# Redesigning a minibinder against a Streptomyces DUF1036 protein

Our target is a DUF1036 domain-containing protein from Streptomyces: MVEPFSAILLSGGKALYRYATGTGNKPVTIGNRTGKNLYLALCFTPERTRETWLTVGWLRVDAYATEVYPVPVMRIGSPVYLYARTKGGARQWTGDATKIAVAVPVTGKVRAGDKFVTSEPKGSIPLLQSSSCNARVHMVGALEIKVGVDGGALNLVQRQS

We start from this minibinder: VVVYMKDREFDRLIRQAMEAVERGEAPARRVIRRRFPDAGPEEFEQIARVLLDLVDVIEEMQR

Predicted complex (target, then binder):
């Protein structure tokens, strides 16, 4: 049994992401093309009539692995936002598309064994509810993934800075 | 609102809420209230909205 968040996002396996229509759950494929484990936050809106956006994390993608997430998509071309980082945050994959809220332990080290979910308009500083007070909300810039009829994909590669 | 907790606790809460929602939203909200007994009315509504929205996503994925 995989971790509950991973099981939630991967439930029914990759076969459930088949796309007979332009709506519904679509496969979002994230390739980790680095030698480090990466920790992702995905932001999406699961319903056409809601303006609420959900961000879920932390999702680990092992070094050189590829993961497929069945993400609800309101229509073809709808954005899915992604933030990724190394465990301690020394490297981050960010973008200018929008800012999303993530929960980072005060130690600065994220863990796949900790889960967060948020439901807020983008750009707000949400209230943190925690089973311990050892994390803070960070507003981070996110990359946009366009989701087409066959889903969406992004490879995370080592960047020169 | 951001809800943050250990994986095992989160999984248990979501599974209990999913079982309760079959009997209605009120039973599911009671499950959530037990985990957040000290939340004020406005804060509780934000927590419940986030968690019930997630339950809806999970149920759609399981169809």
């Amino acid at each position: 049994m995989v971790e509950p968040f991973s099981a939630i996002l991967l439930s029914g396996g990759k076969a459930l992401y088949r796309y007979a229509t332009g709506t519904g759950n679509k496969p979002v494929t994230i390739g980790n093309r680095t030698g480090k484990n990466l920790y992702l936050a995905l932001c999406f809106t699961p319903e056409r009539t809601r303006e609420t956006w959900l961000t879920v994390g932390w999702l680990r993608v092992d070094a050189y692995a590829t993961e497929v997430y069945p993400v609800p998509v309101m229509r073809i071309g709808s954005p899915v936002y992604l933030y990724a980082r190394t465990k301690g945050g020394a490297r981050q994959w960010t973008g200018d598309a929008t800012k999303i809220a993530v929960a980072v332990p005060v130690t600065g080290k994220v863990r796949a064994g900790d889960k967060f979910v948020t439901s807020e308009p983008k750009g707000s500083i949400p209230l943190l509810q925690s089973s311990s007070c050892n994390a803070r909300v960070h507003m981070v810039g996110a990359l946009e993934i366009k989701v087409g009829v066959d889903g969406g994909a992004l490879n995370l590669v080592q960047r020169q800075s | 609102v951001v809800v943050y907790m250990k994986d095992r606790e989160f999984d248990r809460l979501i599974r209990q809420a999913m079982e309760a929602v079959e009997r209605g939203e009120a039973p599911a909200r009671r499950v959530i209230r037990r985990r957040f007994p000290d939340a004020g009315p406005e804060e509780f509504e934000q927590i419940a909205r986030v968690l019930l929205d997630l339950v809806d996503v999970i149920e759609e994925m399981q169809r």

Every structure and binding effect I describe is computed, and none has been measured.

## Trial 1: Tyr4 to Phe, Lys6 to Arg

Phenylalanine in place of the binder's Tyr4, with arginine in place of Lys6, flags a possible gain in predicted affinity. Position 4 sits on a binder strand that pairs with the target's backbone. Losing the hydroxyl costs a hydrogen bond to target Asp114, but the ring adds contacts with target Pro105 and Cys133. In the following loop, Arg6 forms a salt bridge to that same aspartate. We cannot yet divide the credit, and both mutations enter our working design.

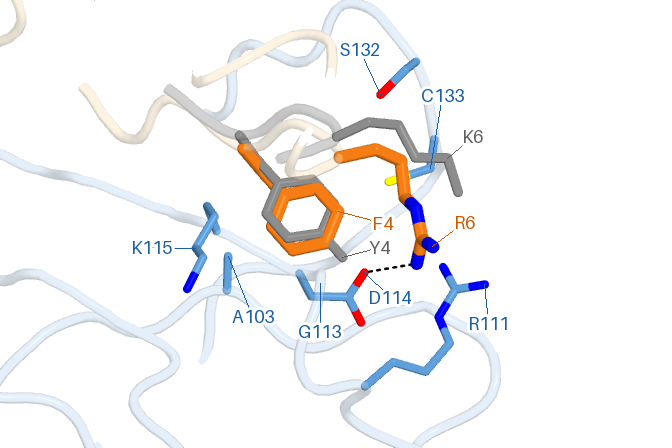
Phenylalanine in place of Tyr4 and arginine in place of Lys6, with old side chains gray, new ones orange, and target residues, including Asp114 and Cys133, blue. Only one of the repeated predictions is pictured each time, with dashes for its possible hydrogen bonds; the text counts only contacts that most of the models share.

## Trial 2: Phe4 to Val, Arg6 to Lys, Glu9 to Asp

When the working design takes valine in place of Phe4, lysine in place of Arg6 and aspartate in place of Glu9, predicted binding declines sharply. No reliable complex emerges, so we can only reason from the old contacts. Valine may be too small to cover target Ala103 and Phe116, and aspartate too short to keep Glu9's hydrogen bonds to target Ser131 and Ser132. We keep none of these.

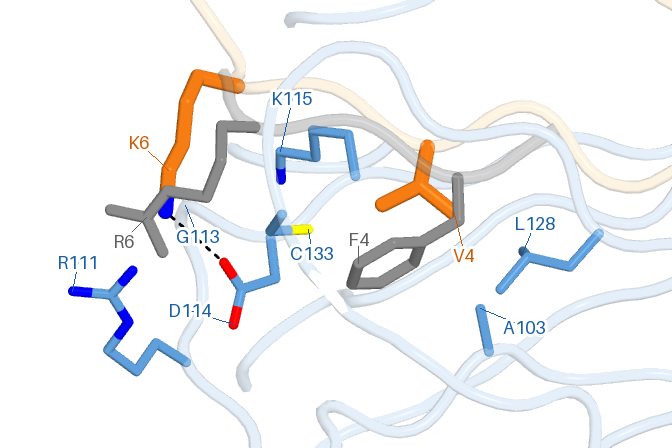
Valine in place of Phe4 and lysine in place of Arg6, near target Ala103 and Asp114.

## Trial 3: Phe10 to Val

Introduced into the working design, valine in place of Phe10 produces a large loss in predicted binding. From the binder's first helix, Phe10 rests against target Lys115 and Val117, whereas the variant cannot be placed with confidence. Valine is short and branches close to the backbone, so it may both lack reach and unsettle the helix. We set it aside.

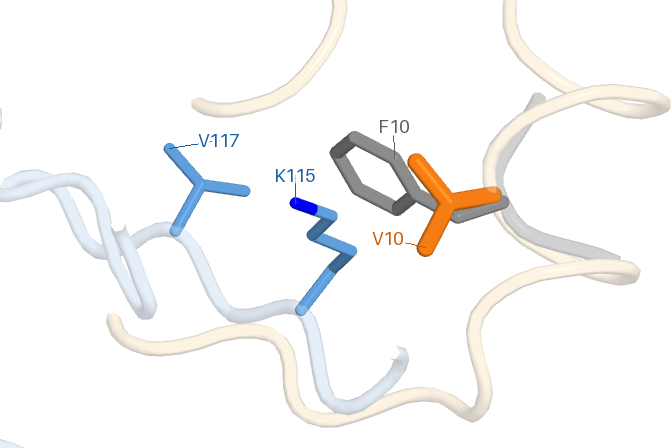
Valine in place of Phe10, overlaid on the earlier pose beside target Lys115 and Val117.

## Trial 4: Val2 to Ile

With isoleucine in place of the binder's Val2, affinity is expected to increase. This strand residue keeps its backbone hydrogen bonds to target Leu127 and Gln129, while its side chain trades target Val137 for Val102 and Ala103. The extra carbon probably fills this hydrophobic patch better, and we carry it forward.

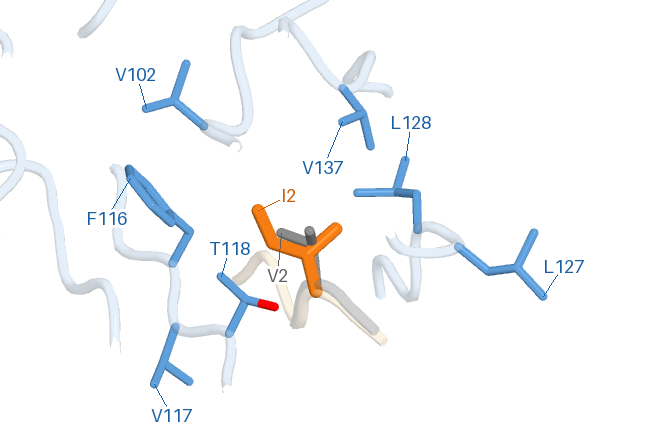
Isoleucine in place of Val2, among target Val102, Phe116 and Leu128.

## Trial 5: Arg6 to Lys

Lysine in place of the binder's Arg6 registers as possibly neutral for predicted affinity. Both lie near the positive charge of target Arg111. Lysine makes a salt bridge to target Asp114, which arginine lacks in the current model, yet earns no clear advantage. This hints that Phe4 matters more in our first trial. Arg6 stays.

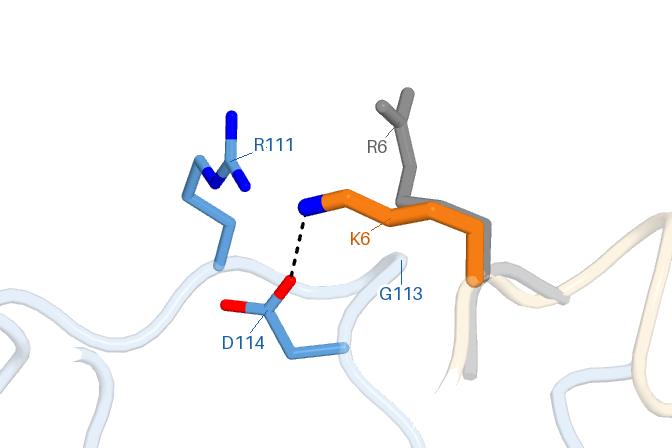
Lysine in place of Arg6, near target Arg111 and Asp114, with the old binder overlaid on the new pose.

## Trial 6: Val1 to Phe, Glu60 to Arg

When we give the working design phenylalanine in place of Val1 and arginine in place of Glu60, modelled binding falls steeply. Val1 makes backbone hydrogen bonds to target Thr118 and Glu120, and Glu60, on the third helix, pairs with target Arg18. A bulky terminus or the reversed charge could be responsible, but without a trustworthy structure we cannot tell. Both are dropped.

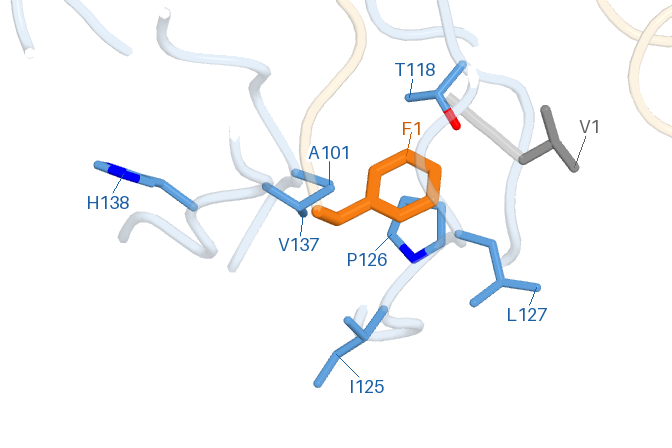
Phenylalanine in place of Val1, overlaid on the earlier pose near target Thr118 and Leu127.

## Trial 7: Ile2 to Val, Phe4 to Tyr, Arg6 to Gly

Introduced together into the working design, valine in place of Ile2, tyrosine in place of Phe4 and glycine in place of Arg6 produce a predicted loss in binding. Valine gives up target Val102 and Ala103, and glycine only grazes the target. Tyrosine regains its hydrogen bond to target Asp114 but loses Pro105. The result fits the preference for isoleucine we saw earlier, and the working design stands.

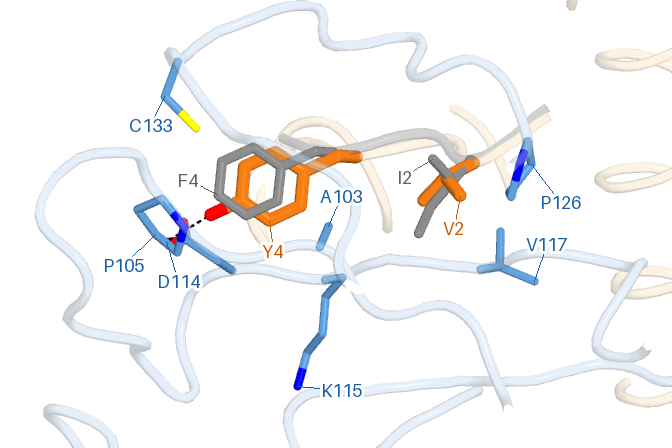
Tyrosine in place of Phe4 and valine in place of Ile2, with target Ala103, Pro105 and Asp114.

## Trial 8: Phe4 to Gln, Glu9 to Leu, Leu54 to Ser

Should the binder take glutamine in place of Phe4, leucine in place of Glu9 and serine in place of Leu54, affinity is expected to drop greatly. There is no dependable pose to inspect. Polar side chains plausibly suit neither Phe4's site at target Ala103 and Ala135 nor Leu54's at target Val117, and leucine cannot supply Glu9's hydrogen bond to target Ser131. We discard the set.

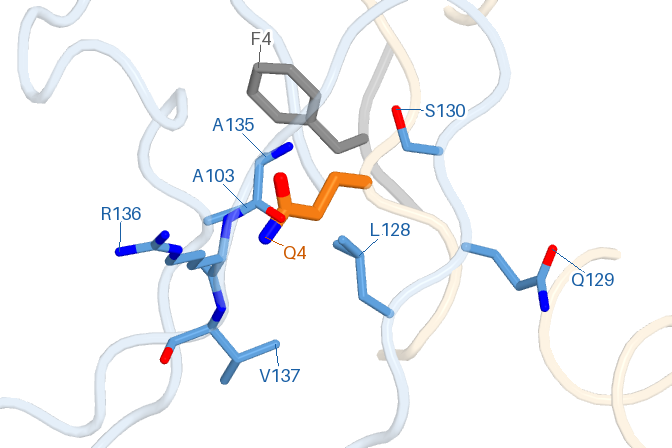
Glutamine in place of Phe4, overlaid on the earlier pose near target Ala103 and Ala135.

## Trial 9: Asp7 to Glu, Phe10 to Leu, Asp53 to Ala

In the binder, glutamate in place of Asp7, leucine in place of Phe10 and alanine in place of Asp53 signal a potentially large gain in predicted affinity. The longer Glu7 reaches from its loop to hydrogen-bond with target Ser6. Leu10 meets target Phe5, whereas the ring lay against target Lys115 and Val117. Position 53 makes little contact either way. No mutation is isolated here, though position 10 evidently need not be aromatic. All three join the working design.

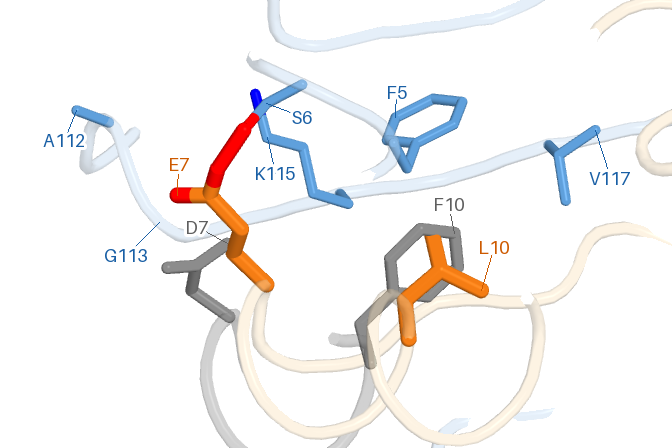
Glutamate in place of Asp7 and leucine in place of Phe10, with target Phe5, Ser6 and Lys115.

## Trial 10: Arg15 to Leu, Phe36 to Tyr, Arg63 to Ile

When leucine in place of Arg15, tyrosine in place of Phe36 and isoleucine in place of Arg63 enter the working design, computed binding weakens greatly. Position 15 lets go of target Val2, position 36 now only skims target Gln129, and position 63 sheds a like-charge approach to target Arg48. The binder also shifts, and its Phe4 loses contacts with target Lys115, Ser130 and Ser131. That disturbance may outweigh any relief of repulsion, and we keep nothing.

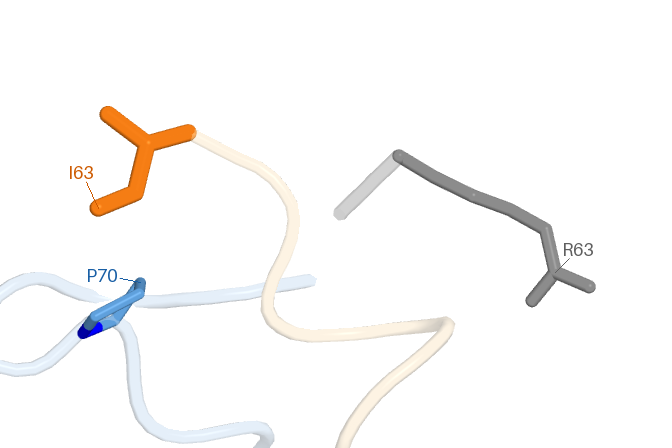
Isoleucine in place of Arg63, with target Pro70 and the old binder overlaid on the new pose.

## Trial 11: Glu7 to Asp, Val57 to Ala, Arg63 to Val

Brought into the working design, aspartate in place of Glu7, alanine in place of Val57 and valine in place of Arg63 yield a predicted gain in binding. Asp7 loses the bond to target Ser6, and Ala57 keeps target Pro46 while giving up Phe44, Leu54 and Pro72. Those losses hardly explain a gain. Perhaps it helps to remove the positive charge near target Arg48, or to resettle the binder's loop, where Arg6 now contacts target Pro105 and Cys133 and Arg8 bonds to the backbone of target Gly113. We adopt all three.

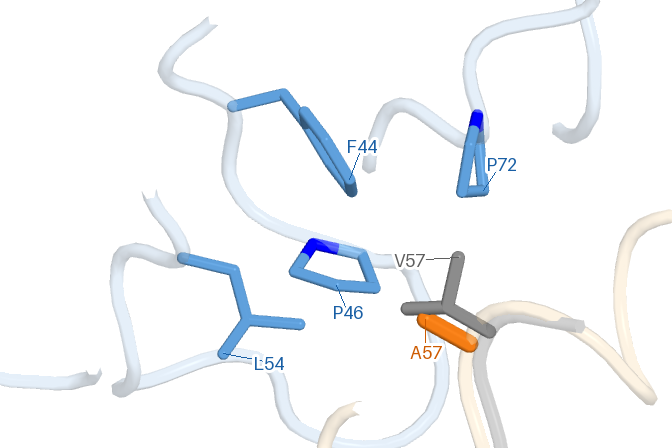
Alanine in place of Val57, with target Phe44, Pro46, Leu54 and Pro72.

## Trial 12: Glu60 to Gln

With glutamine in place of the binder's Glu60, predicted affinity will probably stay put. Glutamate hydrogen-bonds to the backbone of target Glu47 and Arg48, but also sits near Glu47's negative charge. Glutamine loses both the bonds and the repulsion, which may cancel. We retain Glu60.

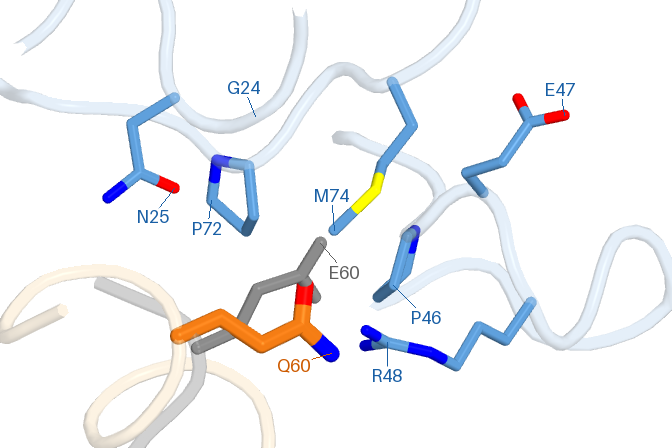
Glutamine in place of Glu60, near target Asn25, Glu47 and Arg48.

## Trial 13: Phe4 to Thr, Asp11 to Arg, Ile47 to Asn

In the binder, threonine in place of Phe4, arginine in place of Asp11 and asparagine in place of Ile47 flag a potentially large loss in predicted affinity. The mutations remove the ring lying against target Phe116, the acid paired with target Lys115, and a nonpolar side chain touching target Gln129. Any of these could matter, and the variant finds no convincing placement. We leave it behind.

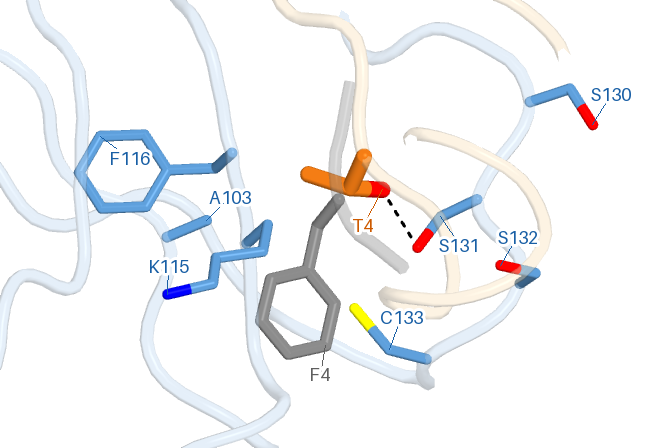
Threonine in place of Phe4, among target Ala103, Phe116 and Cys133.

## Trial 14: Asp11 to Arg

When arginine in place of Asp11 goes into the working design alone, predicted binding declines. This helix position loses its salt bridge to target Lys115 and its contact with target Pro4, and arginine finds no lasting partner. An acid seems to suit this spot despite nearby target Glu3. The loss is milder than in the previous trial, suggesting that Thr4, Asn47 or both add harm there. We keep Asp11.

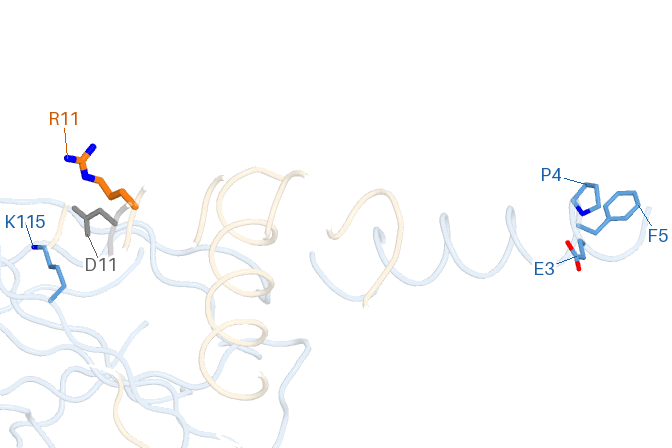
Arginine in place of Asp11, near target Glu3, Pro4 and Lys115.

## Trial 15: Arg6 to Trp, Arg15 to Val, Glu59 to Gln

Placed in the working design, tryptophan in place of Arg6, valine in place of Arg15 and glutamine in place of Glu59 produce a heavy loss in modelled binding. The salt bridges from Arg6 to target Asp114 and from Glu59 to target Arg48 disappear, and position 15 moves from target Pro4 to Val2. Tryptophan settles against target Phe5, Lys115 and Val117 as the binder shifts, and binder Ile2 loses target Val102. The new packing may come at the cost of the strand's alignment, so we pass on these.

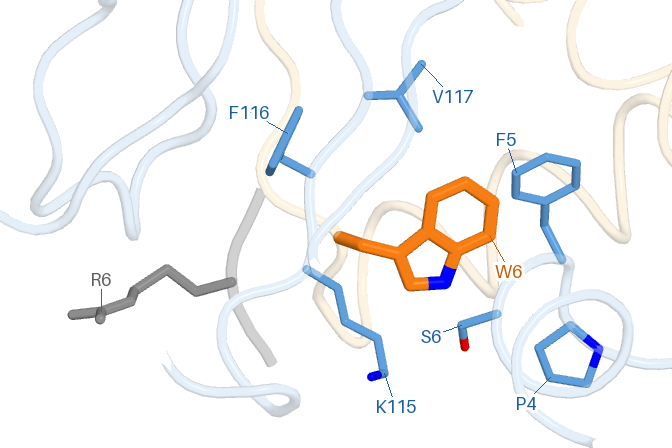
Tryptophan in place of Arg6, near target Phe5, Lys115 and Val117, with the old binder overlaid on the new pose.

## Trial 16: Arg6 to Lys, Arg8 to Pro, Phe36 to Leu

If the binder takes lysine in place of Arg6, proline in place of Arg8 and leucine in place of Phe36, affinity is expected to decrease sharply. The resulting pose is too uncertain to read. Since lysine is tolerated in an earlier background, I suspect proline, which lacks an amide hydrogen and could distort the loop where Arg8 bonds to target Gly113. Removing Phe36's ring from target Gln129 may also count. The working design is unchanged.

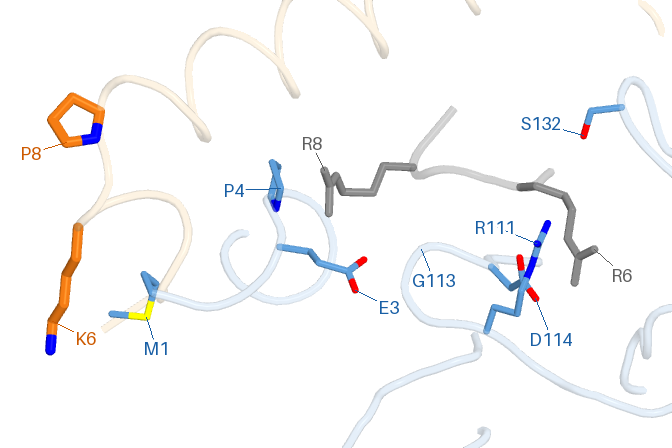
Lysine in place of Arg6 and proline in place of Arg8, overlaid on the earlier pose near target Gly113 and Asp114.

## The final design and what this target wants

The best design comes from trial 11 and is predicted to bind far better than the start. It differs by carrying Ile2, Phe4, Arg6, Leu10, Ala53, Ala57 and Val63.

Here is its sequence: VIVFMRDRELDRLIRQAMEAVERGEAPARRVIRRRFPDAGPEEFEQIARVLLALVDAIEEMQV

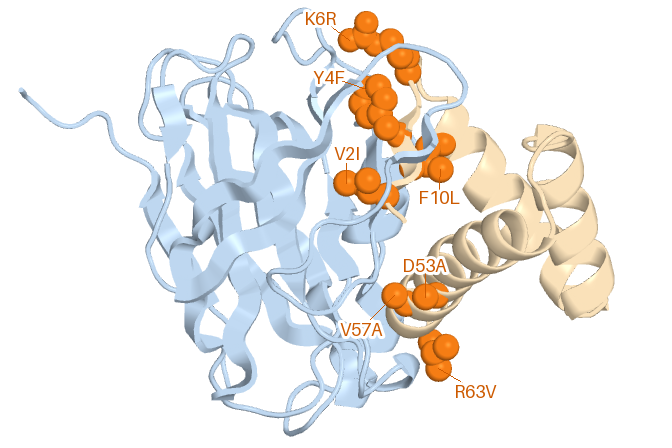
The final complex, with the target pale blue, the binder pale orange and side chains that differ from the start as orange spheres.

So what do the predictions favor? They favor an N-terminal binder strand that pairs with target Lys115 and Val117 on one side and Leu127 and Gln129 on the other. Its side chains should fill the neighboring hydrophobic surface, with isoleucine at position 2 and, judging from combined mutations, phenylalanine at 4. Binder position 6 accepts arginine or lysine near target Asp114, position 10 suits a sizeable hydrophobic residue such as leucine, and position 11 prefers an acid facing target Lys115. The third helix adds nonpolar contacts through Val50, Leu54 and Met61, and has room for alanine at 53 and 57.

The predictions argue most directly against valine at binder position 10 and arginine at 11. With less certainty, because other mutations come along, they also disfavor small or polar residues at 4, tryptophan at 6 and proline at 8.